The target is a viral head decoration protein.

Target sequence: MAEWGFILFKQTKRHIMGILDKNINGTDWSSVNVLSGLPIGTPMAIQLKTNAMILLFESATKPTAQSKDGVLVSNIFNEDSTKIITANSQEIWAKCANDYDSAIINIQEIGGI

Starting binder sequence: SIDREGGTPESTLARAARGLLRKYKRANPGITRADLERVARENEDVFLRNYGIFGITRAEIRAELARQIERVLQ

The predicted pose of the binder on its target:
């Protein structure tokens, strides 16, 4: 009984610390593929979990830090803020849109359908 | 590539403004125009902080909030 509870606690803790939440900032772009460990081209769901705005951009090279290119995703009033990426062939980059802000995103692999 | 639908600063602003005001309307179905206008004024700085970096002005934010108040009251 106690050993099984201990095992479940470890698995739950590992899941929470895994790819559940990743921090991104406004000073430079972060690779979503690197943050998540998902290979380039892997379909994924990206959920913006904090009250912020982010830019998502598909590119073979990291965008310049000043770039405002990409798809804007906003969660400033806790509305639906999940973006599904299904057909991609290049690295996915994310940046908090405001240079002085940071954001937390959740990245999940979605089925290879 | 990444689905671009609804991902522009202008469309995102419109959606965020609607979300704010609908939240108050859902919480209080009898909410008045004056109450919604107060909510809009109280939140202008939040919108400006987030959307000013795309060149959207306070006047444009006010206009969008006013449009969304009318939509919520219909």

All structures and effects on binding described here are computed predictions, not measurements.

The first design changes I to M at position 2, in the binder's opening loop, where isoleucine rests against target L56, F57, E58, V71, K83, I85 and I92. It ranks about the same, so the starting sequence remains the baseline. Methionine keeps target L56, F57, E58 and I85, suggesting that this largely hydrophobic patch also accepts an unbranched chain.

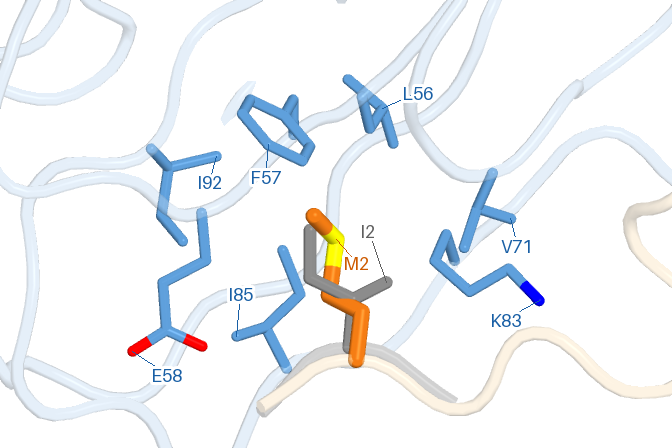
I to M at position 2, with the old side chain gray, the new one orange, and target residues including L56, F57 and I85 blue. Throughout, dashed lines are the polar contacts of just the one model drawn; a bond that most other predictions lack is treated as absent in the text.

Next comes F to Q at position 54, a binder loop residue whose ring lies against target K68, L72 and A97. Predicted binding is far weaker, and the binder cannot be placed reliably. A polar amide is probably a poor replacement on this mostly nonpolar surface.

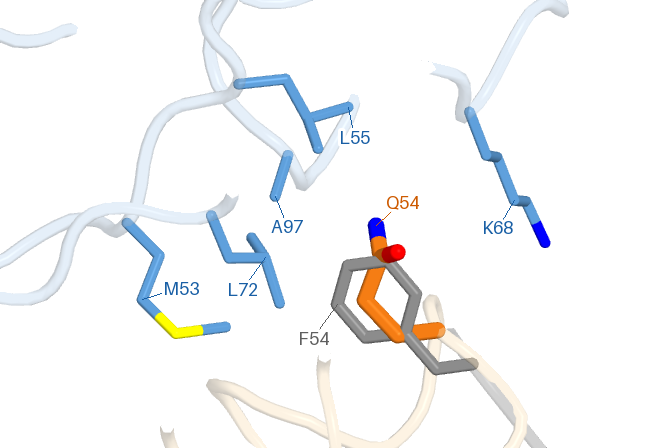
F to Q at position 54, with target K68, L72 and A97.

The same ring gives way to an aliphatic chain with F to L at position 54. This design ranks worse. Leucine touches target M53 and L72 but loses K68 and A97. Its milder penalty than glutamine's suggests that both hydrophobicity and the ring's breadth matter.

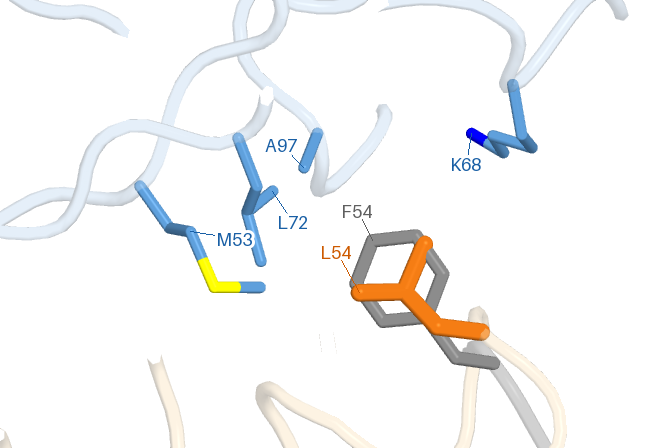
F to L at position 54, with target M53, K68, L72 and A97.

P to Y at position 9 replaces a proline in the binder's first helix that sits against target L72. The result is a predicted loss. Tyrosine only grazes L72, and proline may also be better suited to starting the helix.

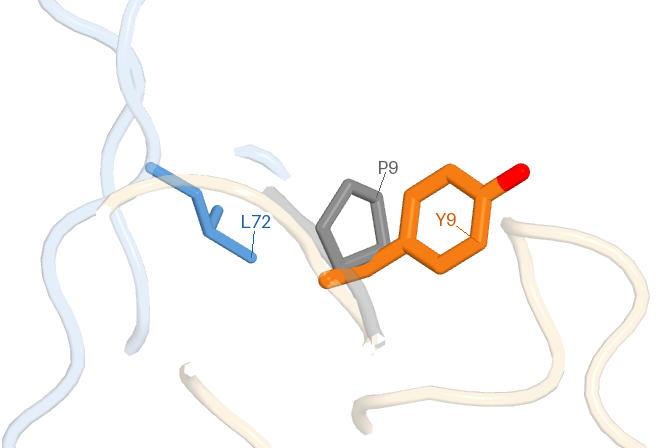
P to Y at position 9, with target L72.

At the binder's tip, S to Y at position 1 alters a residue whose backbone hydrogen-bonds to that of target A87. Predicted binding is essentially unchanged, and the baseline stays. A backbone hydrogen bond forms with target E58 instead, perhaps an even exchange.

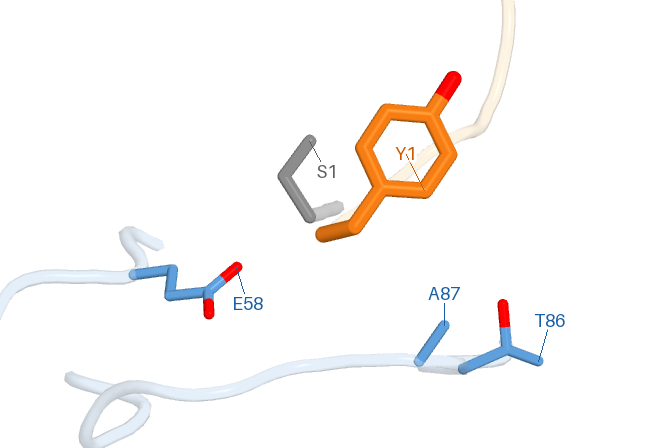
S to Y at position 1, with target E58, T86 and A87.

One design combines I to M at position 2, G to N at position 6 and T to V at position 12. The isoleucine covers the patch around target L56, the loop glycine skims target L72, and the helical threonine meets target L72 and S74. The design ranks better and becomes the baseline. Binder M2 contacts target L56, F57, E58 and V71, while binder N6 still skims L72 and V12 keeps it. Valine may suit that leucine better than threonine's hydroxyl does, but no substitution can be credited individually, and methionine alone was neutral.

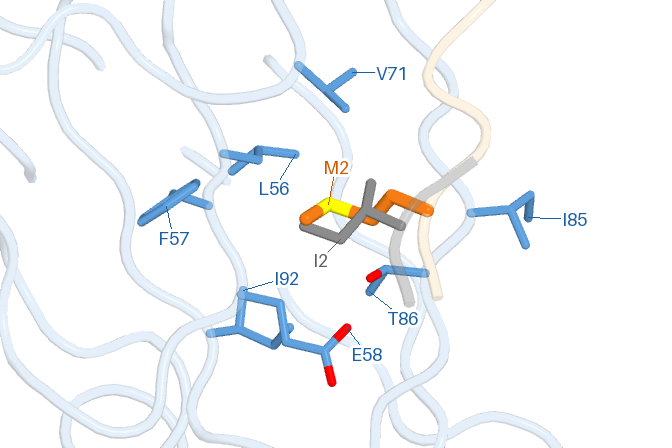
I to M at position 2, with target L56, F57, E58 and V71.

I to N at position 53 changes a binder loop residue lying against target K68 and A97. It is predicted to bind far more weakly. Asparagine keeps K68 and hydrogen-bonds to target N98, but loses A97, while binder N50 loses target M53. The new bond apparently cannot repay the lost nonpolar contact.

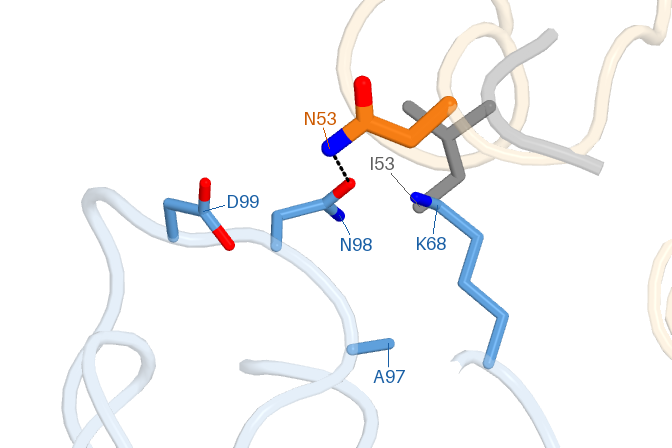
I to N at position 53, with target K68, A97 and N98.

Another design makes N to I at position 6, G to F at position 7 and A to S at position 16. In the baseline, binder N6 brushes target L72, G7 hydrogen-bonds to it backbone to backbone, and A16 makes a backbone hydrogen bond with target N78. The design ranks far worse, with no dependable binding arrangement. A ring in place of glycine could obstruct the backbone pairing, though the other substitutions may contribute.

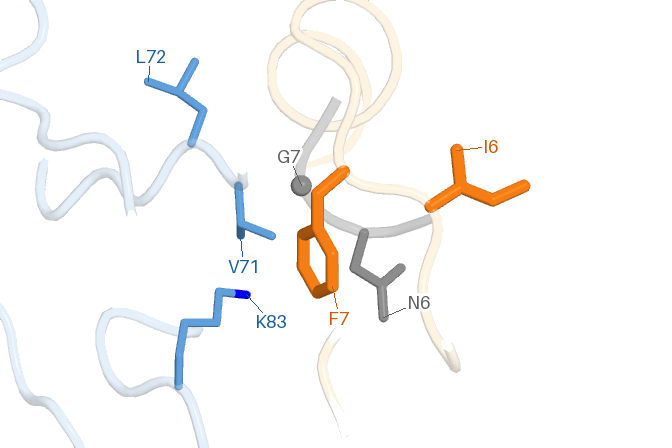
G to F at position 7 and N to I at position 6, with target V71, L72 and K83.

In the binder's second helix, Y to Q at position 51 removes a ring resting on target M53. A large predicted loss follows. Glutamine makes only glancing contact with target M53 and L72, probably lacking the broad face that suits methionine.

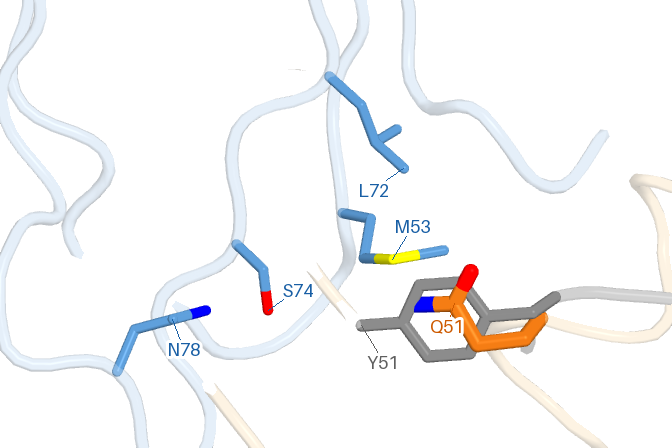
Y to Q at position 51, with target M53 and L72.

R to Q at position 15 replaces a first-helix arginine that lightly touches target F77 and N78. Predicted binding is stronger, and this becomes the baseline. Glutamine only brushes N78, but binder V12 gains a backbone hydrogen bond to it. The shorter, neutral side chain may let the helix settle more favorably.

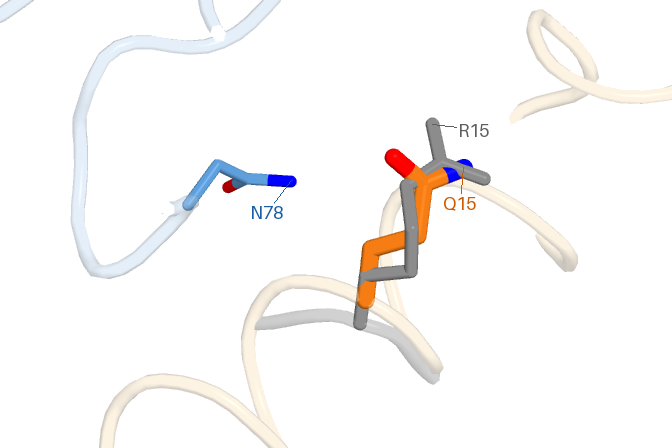
R to Q at position 15, with target N78.

E to A at position 70 changes a third-helix residue with no lasting target contact. The ranking holds about level, and the substitution is not kept. Alanine also stays clear of the target, which likely explains the indifference.

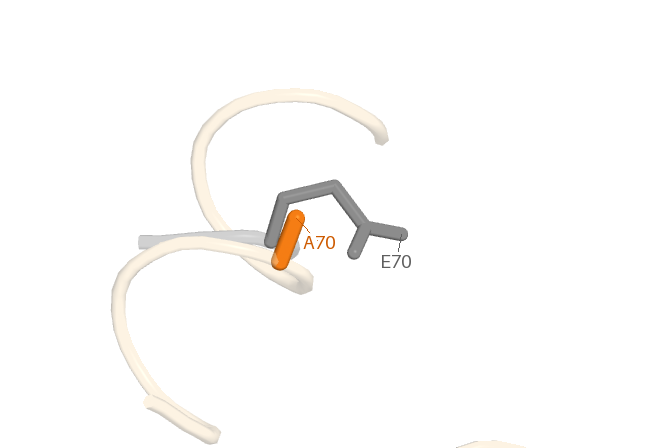
E to A at position 70, with no target residue near enough to draw.

S to A at position 11, in the first helix, also concerns a residue without steady target contact. Predicted binding hardly moves, so the baseline stands. Alanine makes no lasting contact either, and a new hydrogen bond from binder Q15 to target N78 brings no evident benefit.

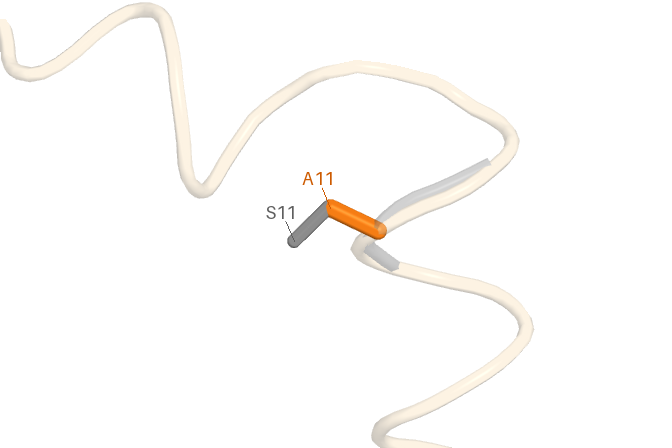
S to A at position 11, with no target residue close enough to show.

D to N at position 3, V to N at position 12 and Q to K at position 15 come together. Binder D3 skims target V71 and K83, V12 contacts target L72 and N78, and Q15 brushes N78. The predicted loss is large, and the binder's placement becomes uncertain. An amide beside L72 or the restored positive charge at position 15 could be responsible, but their effects cannot be separated.

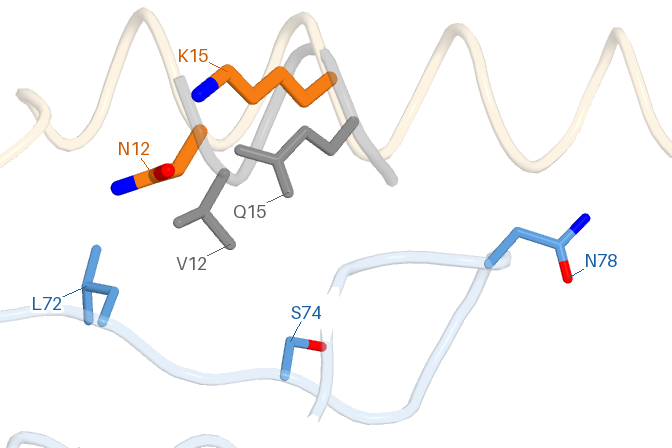
V to N at position 12 and Q to K at position 15, with target L72, S74 and N78.

The next design has R to M at position 22, Y to R at position 51 and I to R at position 53. The original arginine forms a salt bridge with target E79, the tyrosine covers target M53, and the isoleucine meets target K68 and A97. It ranks far worse and has no reliable placement. Removing the bridge and putting charges at nonpolar contacts are both plausible causes.

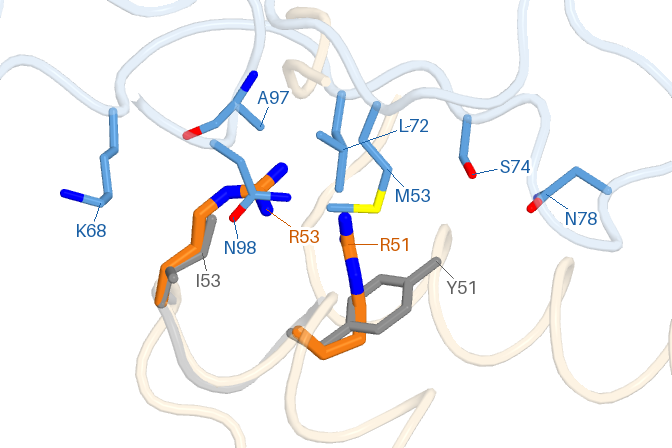
Y to R at position 51 and I to R at position 53, laid onto the baseline's pose, with target M53, K68 and A97.

M to L at position 2 is joined by V to A at position 12 and K to Q at position 23. The methionine contacts target L56, F57, E58, V71 and I85, the valine meets target L72 and N78, and the lysine has no steady partner. Predicted binding is much weaker. Leucine loses E58, alanine keeps L72 but loses the backbone bond to N78, and glutamine remains unengaged. Binder Y51 gains a hydrogen bond to target S74. A looser fit is possible, but these modest shifts do not fully explain the drop.

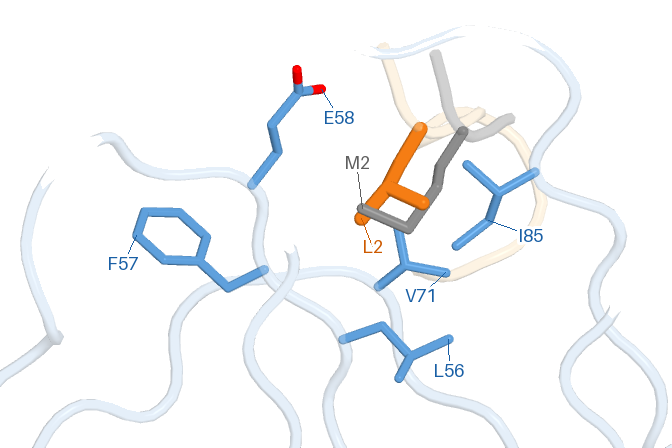
M to L at position 2, with target L56, F57, E58, V71 and I85.

V to I at position 46 enlarges a second-helix residue at the fringe of target F77. It ranks much the same and is not carried forward. Isoleucine still only grazes the ring, so the added carbon seems to contribute little.

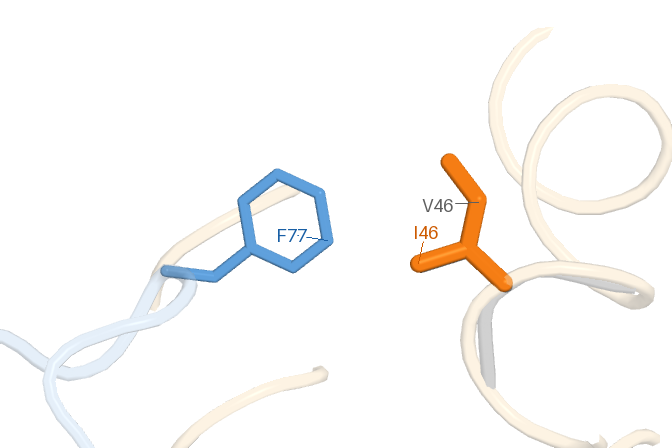
V to I at position 46, with target F77.

D to G at position 3, R to D at position 4 and L to F at position 20 are made together. Binder D3 and R4 skim target V71, D3 also brushes target K83, and L20 leans on target F77. The design is predicted to bind far more weakly. Phenylalanine keeps F77, but positions 3 and 4 disengage. Binder S1 and V12 lose their backbone bonds to target T86 and N78, and binder M2 loses V71. A loosened opening loop or crowding by the larger ring could account for this.

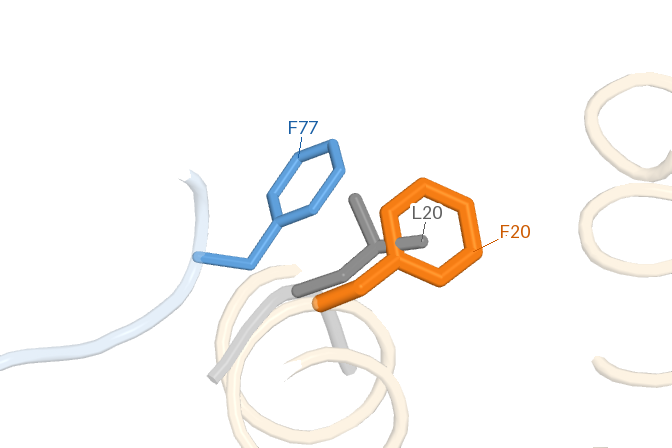
L to F at position 20, with target F77.

The best design overall carries I to M at position 2, G to N at position 6, T to V at position 12 and R to Q at position 15. It ranks far better than the start, and its interface is predicted with confidence.

Final binder sequence: SMDRENGTPESVLAQAARGLLRKYKRANPGITRADLERVARENEDVFLRNYGIFGITRAEIRAELARQIERVLQ

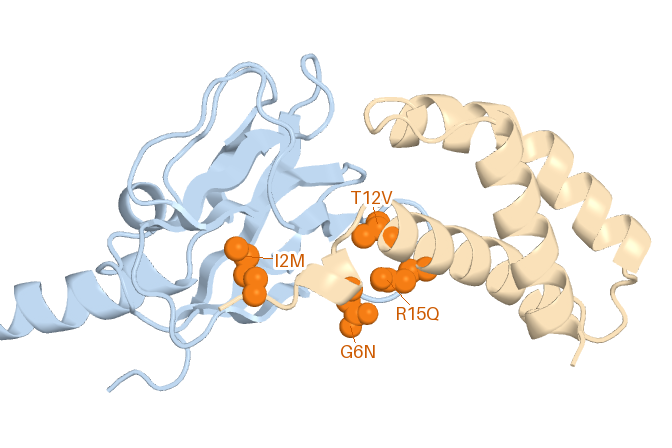
The whole final complex, with the target pale blue, the binder pale orange and side chains that differ from the start as orange spheres.

For this target, the predictions favor nonpolar contacts supported by backbone hydrogen bonds. The clearest preferences are aromatic rings at binder position 54, against target M53, L55, K68, L72 and A97, and position 51, against M53, with hydrophobic isoleucine at position 53 beside K68 and A97. Binder position 2 takes methionine or isoleucine on the patch around target L56. Proline is favored over tyrosine at position 9, and glutamine over arginine at position 15.

The best design also has backbone bonds from binder S1, G7 and V12 to target T86, L72 and N78, respectively. Binder L20 and F47 lie against target F77, and binder R22 and R26 form salt bridges with target E79, although none of these contacts in the best design is tested alone. The predictions argue against polar replacements at binder positions 51, 53 and 54 and against trading the ring at 54 for leucine. Less certainly, they discourage bulk at position 7 and shrinking or adding an amide at position 12.